# Fitting a nanobody to a strand and a helix

The binder covers two neighboring features of a bacterial ribosomal subunit interface protein: the N-terminal strand and a helix rich in charged side chains, along with the segment joining them. All structures and binding effects described here are computed, not measured.

Target sequence: MQIQINTDNSLQGQENLADAVEREIHAVLGRFSDRITRIEVHLGDTNGAKHGGDDKRCLIEVRLAGRKPETVTEQAESVGLALGGAARKMARLLETAVGKTESAKGGETIRRTDQFG

Starting nanobody (VHH) sequence: QWQLVESGGGLVQAGGSLRLSCTASGRTISNNRMGWYRQTAGNEREWVAFIYPDGSTVYADSVKGRFTISRDNAKNTVYLQMNSLKPEDTAVYYCAARERHKGTISLSDAGLSWGQGTPVTVSS

This is the structural model for those sequences.
């Protein structure tokens, strides 16, 4: 599983950021690693927020073997929250996409509420 | 350049335990992500567990709860304690080190420093 991390200038040069991204992606999306060929993670400040304290943005693009890429975004008050939220959104998308093709884990997956990630 | 030497592999019965060791030279492990991967015949290497400079860890779902990665910075050594072993854990186990890079980050297995591997066979 290959991970590309791109950041805005305000976030560049943070060595611990790369570790945090890799750890979160493996923790949340690692169960899909046999299906994933590449992940792109984009982190930065939002330039569209007028009134919110949610000024951080994370975009995750996942390429699956034999399927269309999936993309999610999340905005939050911190890089960690934006990253975690985006990763959990992606996990929900991948569970649905994989479930349609393999029927794996249907019953237990349906019972999950996704209220905590 | 990293030089990584794995040890501790061998033949073990299902349900048994092994402890793998990886001793590094040339650089210290304290500031680098260290990890274990494994490879079965005809397949790509798959990740097993990572340990980060801050001591945090992550495990593949297939080994979570059974395997523990740890390190001893004074000995420049990383460990993988493998408990409740199953026949599907049979593989060549590789220690890997991520070299630090400045600037834009591309995290892939192609940029890792690898050991020579230690074979583990779990008989049923």
């Amino acid at each position: 599983m290959q991970i590309q991390i791109n950041t805005d200038n305000s976030l560049q040069g943070q060595e611990n950021l790369a570790d945090a991204v890799e750890r979160e992606i493996h923790a949340v999306l690692g169960r899909f690693s046999d299906r994933i060929t590449r992940i792109e993670v984009h982190l930065g400040d939002t330039n569209g927020a007028k009134h919110g304290g949610d000024d951080k943005r994370c975009l995750i693009e996942v390429r699956l073997a034999g399927r269309k890429p999936e993309t999610v975004t999340e905005q939050a008050e911190s890089v960690g929250l934006a990253l975690g939220g985006a990763a959990r959104k992606m996990a929900r998308l991948l569970e649905t996409a994989v479930g349609k093709t393999e029927s794996a884990k249907g019953g237990e997956t349906i019972r999950r509420t996704d209220q905590f990630g | 350049q990293w030089q990584l030497v794995e040890s501790g592999g061998g033949l073990v019965q299902a349900g048994g335990s092994l402890r793998l060791s990886c001793t590094a030279s040339g650089r210290t492990i304290s500031n680098n992500r260290m990890g274990w991967y494994r490879q079965t015949a005809g397949n790509e290497r798959e990740w097993v567990a990572f340990i980060y400079p801050d001591g945090s860890t992550v495990y593949a779902d297939s080994v979570k709860g059974r395997f523990t990665i740890s390190r001893d910075n004074a000995k420049n050594t990383v460990y993988l304690q493998m408990n409740s072993l199953k026949p599907e854990d049979t593989a060549v186990y590789y220690c890997a080190a991520r070299e630090r890079h400045k600037g834009t980050i591309s995290l892939s297995d192609a940029g890792l420093s690898w050991g020579q591997g230690t074979p583990v066979t779990v008989s049923s």

Numbering is sequential along each chain and follows no antibody scheme. Every mutation is made in the binder, on the best design so far, called the parent sequence.

## Variant 1

Problem: What happens on mutating Tyr52 to Asp in CDR2 and Ile105 to Gln in CDR3?

Solution: Predicted affinity falls sharply. Tyr52 lies against target Asp19, Glu22 and Arg23, while Ile105 pairs backbones with target Ile5 and touches Ala18. The variant has no reliable pose. Charge repulsion and lost hydrophobic contact could both contribute.

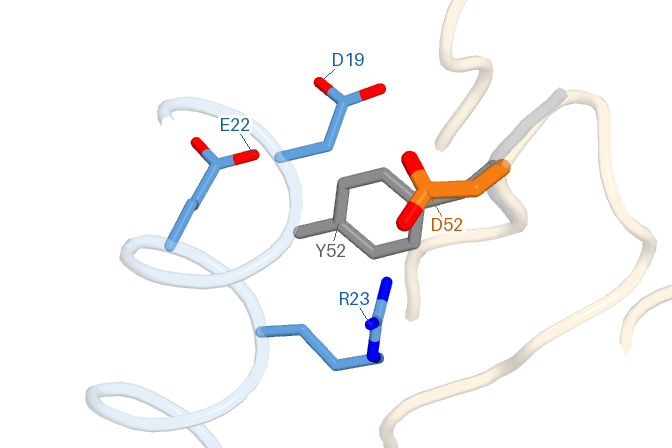
Tyr52 to Asp, overlaid on the parent's pose, with the old side chain gray, the new one orange, and target Asp19, Glu22 and Arg23 blue. Only one of the repeated predictions is pictured each time, with dashes for its possible hydrogen bonds; the text goes by what most predictions agree on, which may be fewer bonds.

## Variant 2

Problem: How does Pro53 to Tyr in CDR2 fare?

Solution: It is computed to be unfavorable. Proline only grazes target Asp19, yet the variant cannot be placed confidently. The compact, rigid ring may help shape the loop.

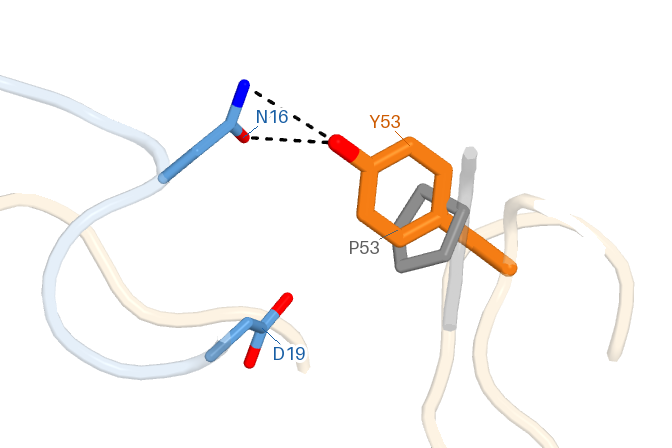
Pro53 to Tyr, with target Asn16 and Asp19.

## Variant 3

Problem: What does Arg33 to Thr in CDR1 do?

Solution: The modelled interaction gets much weaker. Arginine forms a salt bridge with target Glu22, which short, neutral threonine cannot reproduce. That probably explains why no clear pose emerges.

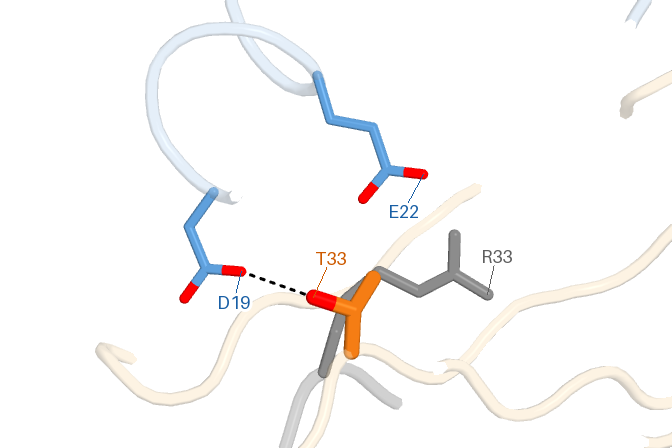
Arg33 to Thr, with target Asp19 and Glu22.

## Variant 4

Problem: What follows from Ser106 to Thr in CDR3?

Solution: Predicted affinity rises, and Thr106 joins the parent sequence. Serine brushes target Ile3 and Gln4, whereas threonine rests against Gln2. Its branched side chain may also favor the extended backbone needed for strand pairing.

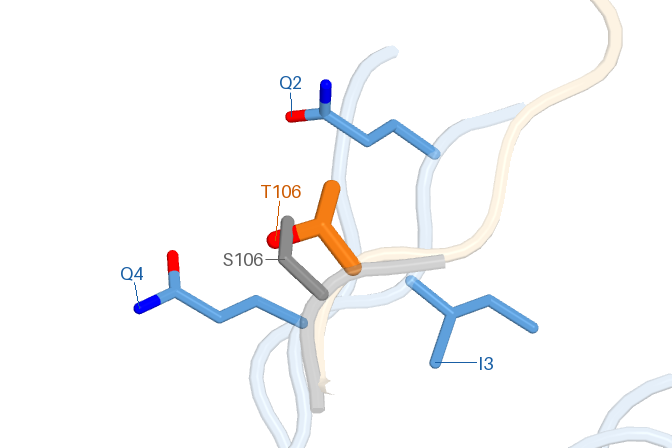
Ser106 to Thr, with target Gln2, Ile3 and Gln4.

## Variant 5

Problem: How does Ser108 to Ala in CDR3 compare?

Solution: It is computed to be strongly unfavorable. Serine contacts target Gln2, and with alanine the pose is uncertain. The hydroxyl may support the loop's shape, but the contact alone does not explain so large an effect.

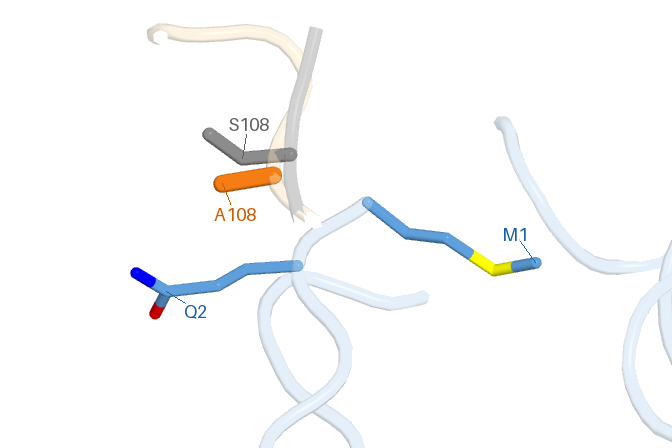
Ser108 to Ala, with target Met1 and Gln2.

## Variant 6

Problem: What comes of pairing Phe50 to Tyr in CDR2 with Asp109 to Glu in CDR3?

Solution: Predicted affinity falls steeply, and no dependable pose remains. In the parent sequence, Phe50 sits against target His26 and Asp109 has no stable partner. Burying a new hydroxyl could be costly, though neither mutation is tested alone.

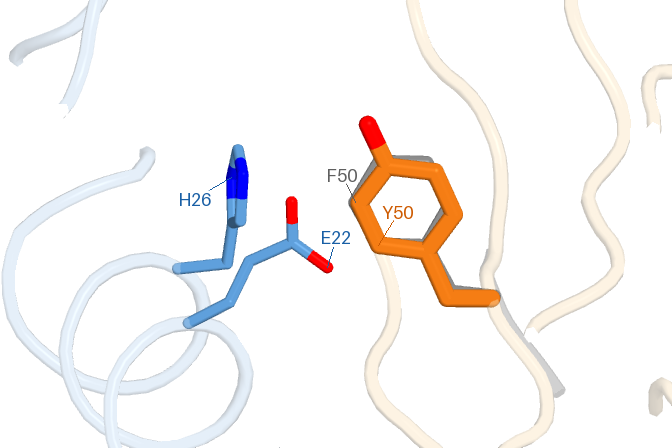
Phe50 to Tyr, with target Glu22 and His26.

## Variant 7

Problem: What is the effect of Tyr52 to Met in CDR2?

Solution: The modelled interaction becomes far weaker, with no settled pose. Tyrosine covers target Asp19, Glu22 and Arg23 and hydrogen-bonds to Glu22. Methionine, like aspartate earlier, lacks the ring and hydroxyl that this site seems to prefer.

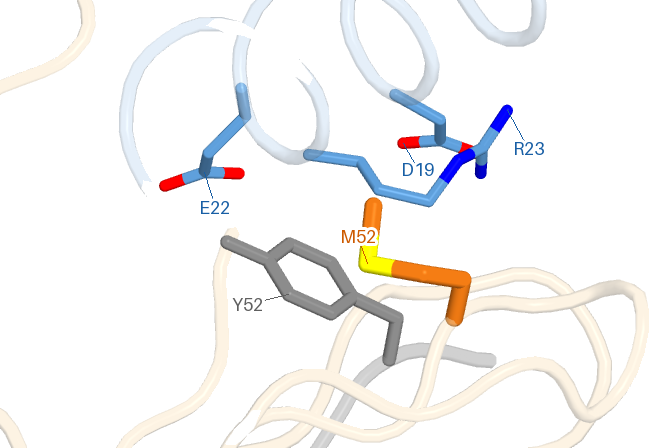
Tyr52 to Met, with target Asp19, Glu22 and Arg23.

## Variant 8

Problem: How do Pro53 to Arg and Ser56 to Glu in CDR2 fare together?

Solution: They are computed to be very unfavorable, leaving the pose unresolved. Pro53 skims target Asp19, and Ser56 hydrogen-bonds to target Arg23. The new charges look complementary, but the longer side chains may not fit, or the loop may need proline.

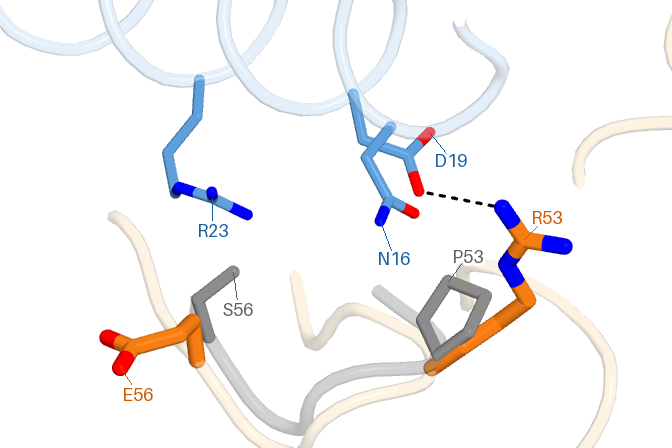
Pro53 to Arg and Ser56 to Glu, with target Asn16, Asp19 and Arg23.

## Variant 9

Problem: What about Glu99 to Arg with Asp109 to Glu, both in CDR3?

Solution: The modelled interaction gets stronger, and both mutations are kept. Position 99 has no lasting target contact before or after, and Glu109 gains only a light touch on target Met1. Contacts explain little here, though a more positive binder may suit the helix's acidic patch.

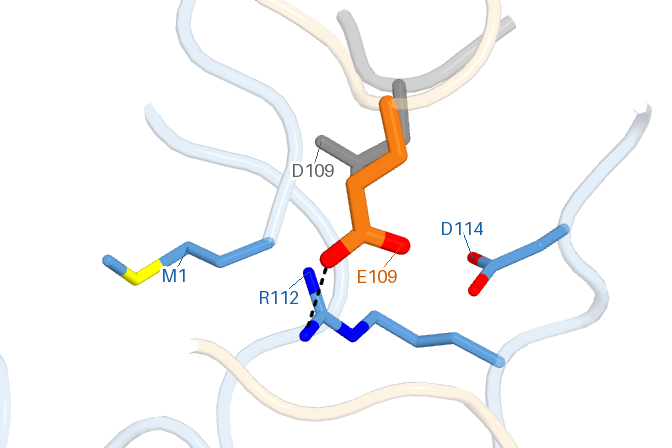
Asp109 to Glu, with target Met1, Arg112 and Asp114.

## Variant 10

Problem: Where does Asn32 to Ala in CDR1 lead?

Solution: Predicted affinity rises, so Ala32 enters the parent sequence. Neither side chain steadily touches the target, and binder Ser108 loses its contact with target Gln2. The contacts do not account for the gain.

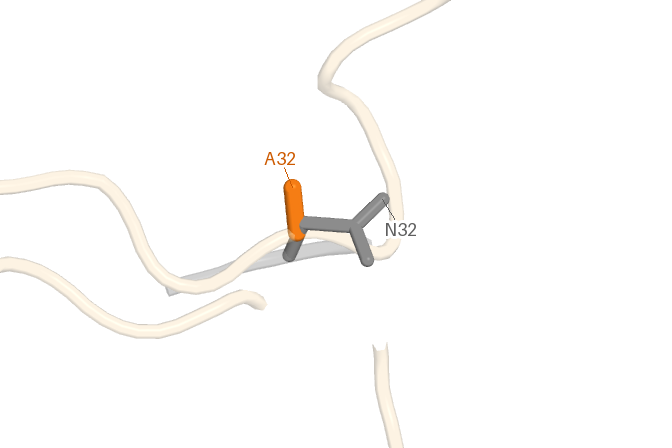
Asn32 to Ala, with no target residue close enough to draw.

## Variant 11

Problem: What results from Gly103 to Ile in CDR3?

Solution: Predicted affinity drops greatly. Isoleucine reaches target Thr7 and Leu17, but glycine's backbone hydrogen bond to target Gln12 disappears. Binder Thr104 also loses its bond to target Thr7, while binder Arg33 and Lys102 lose packing against target Glu22 and Glu15, respectively. The added bulk probably displaces the loop.

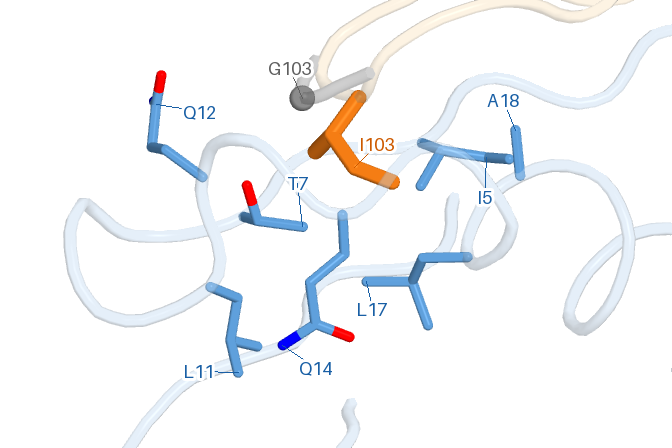
Gly103 to Ile, with target residues including Thr7, Gln12 and Leu17.

## Variant 12

Problem: How does the design respond to Arg98 to Tyr and Arg100 to Gln in CDR3?

Solution: The modelled interaction weakens greatly, and no convincing pose is found. Arg98 forms salt bridges with target Asp19 and Glu22, and Arg100 lies against target Glu15. Removing positive charge from this acidic patch is a likely cause, though each mutation's share is unknown.

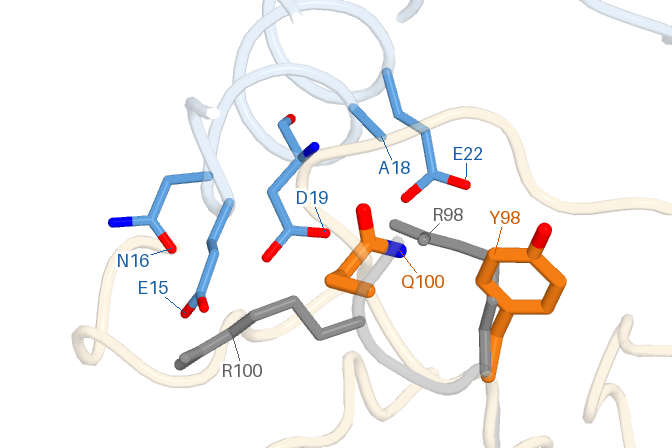
Arg98 to Tyr and Arg100 to Gln, overlaid on the parent's pose, with target residues including Glu15, Asp19 and Glu22.

## Variant 13

Problem: What does Gly103 to Val in CDR3 do?

Solution: It is computed to be highly unfavorable. Glycine's backbone bonds to target Gln12, whereas valine gives no trustworthy pose. Together with isoleucine, this suggests that the loop needs glycine's small size or backbone freedom.

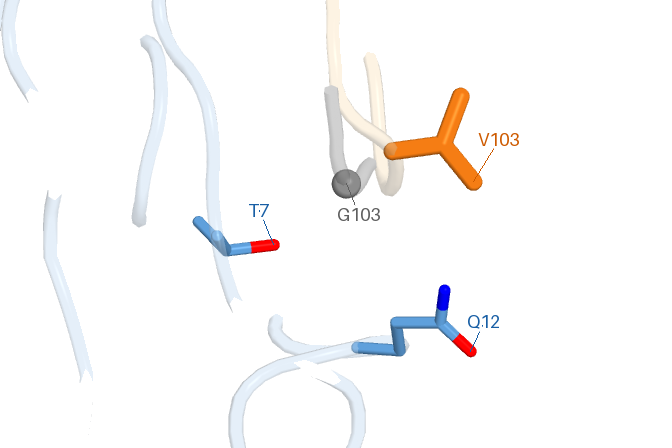
Gly103 to Val, with target Thr7 and Gln12.

## Variant 14

Problem: What happens when Phe50 to Tyr in CDR2 accompanies Thr104 to Arg in CDR3?

Solution: Predicted affinity falls a long way. Tyr50 keeps phenylalanine's contacts with target Glu22 and His26. Arg104 gains a hydrogen bond to target Asn6 but loses threonine's bond to the Thr7 backbone. Binder Trp47 leaves target Gly30, and binder Gly103 and Thr106 lose their bonds to target Gln12 and Gln4. Either mutation could be shifting the fit.

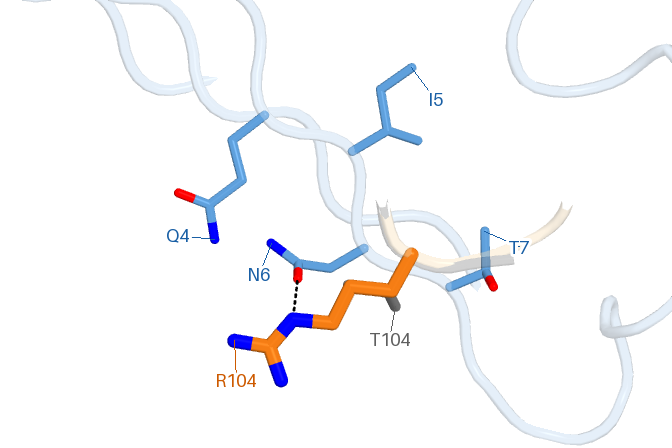
Thr104 to Arg, with target Gln4, Ile5, Asn6 and Thr7.

## Variant 15

Problem: How does Leu107 to Val in CDR3 turn out?

Solution: The modelled interaction is much weaker. Valine keeps the backbone bond to target Ile3 and the contact with Glu22, but no longer reaches Ile5. Although binder Ile105 gains contact with target Ala18, Lys102 loses packing against target Glu15, and binder Gly103 and Thr104 lose their hydrogen bonds. Leucine's length may seat the loop between strand and helix.

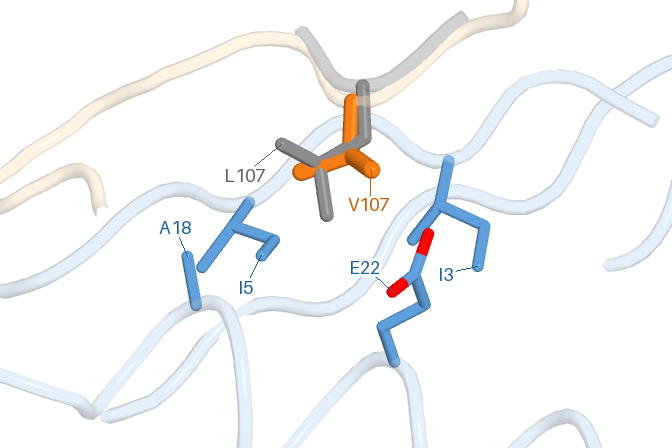
Leu107 to Val, with target Ile3, Ile5, Ala18 and Glu22.

## Variant 16

Problem: What follows from Arg33 to Val in CDR1 plus Thr106 to Val in CDR3?

Solution: The pair is computed to be strongly unfavorable. Val33 merely grazes target Asp19 and Glu22, without arginine's salt bridge. Val106 only brushes target Ile3, whereas threonine touches Gln2 and hydrogen-bonds to Gln4. Binder Leu107 gains packing against target Ile3, but binder Trp47, Tyr52 and Arg98 lose interactions with the helix. The missing charge and hydroxyl may both matter.

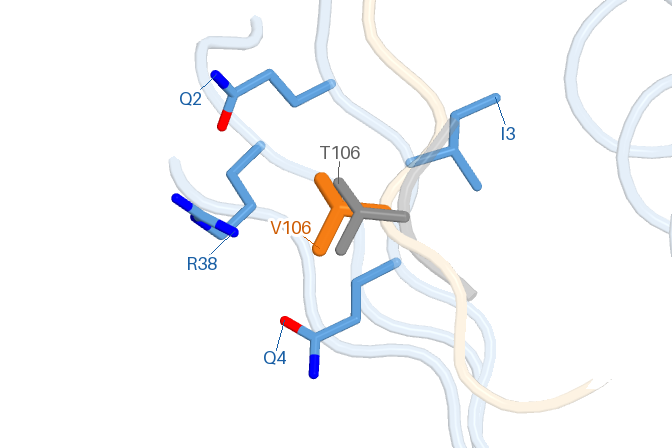
Thr106 to Val, with target Gln2, Ile3, Gln4 and Arg38.

## What this target wants from a binder

Variant 10 is the best overall, with predicted affinity far above that of the start. It carries Asn32 to Ala, Glu99 to Arg, Ser106 to Thr and Asp109 to Glu.

Final sequence: QWQLVESGGGLVQAGGSLRLSCTASGRTISNARMGWYRQTAGNEREWVAFIYPDGSTVYADSVKGRFTISRDNAKNTVYLQMNSLKPEDTAVYYCAARRRHKGTITLSEAGLSWGQGTPVTVSS

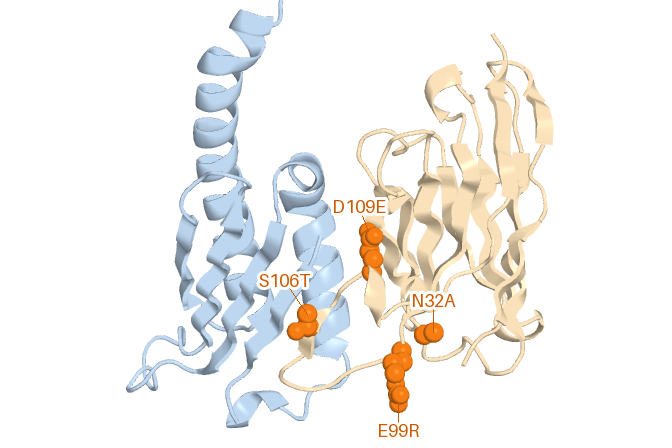
The final complex, with the target pale blue, the binder pale orange, and side chains that differ from the start as orange spheres.

Along the helix and the loop before it, the predictions favor positive side chains at binder positions 33, 98, 100 and 102, facing target Glu15, Asp19 and Glu22. Aromatic Trp47, Phe50 and Tyr52 on the binder cover the helix, assisted by Val58 and the small, polar Ser56.

Along the strand, they favor backbone pairing through hydrophobic Ile105 and Leu107 of the binder, hydrogen-bonding threonines at 104 and 106, and glycine at 103.

The predictions argue against removing interface arginines, adding branched bulk at 103, shortening Leu107, or replacing Tyr52, Pro53 or Ser108. Tyrosine at 50 is also suspect, although it is tested only alongside other mutations.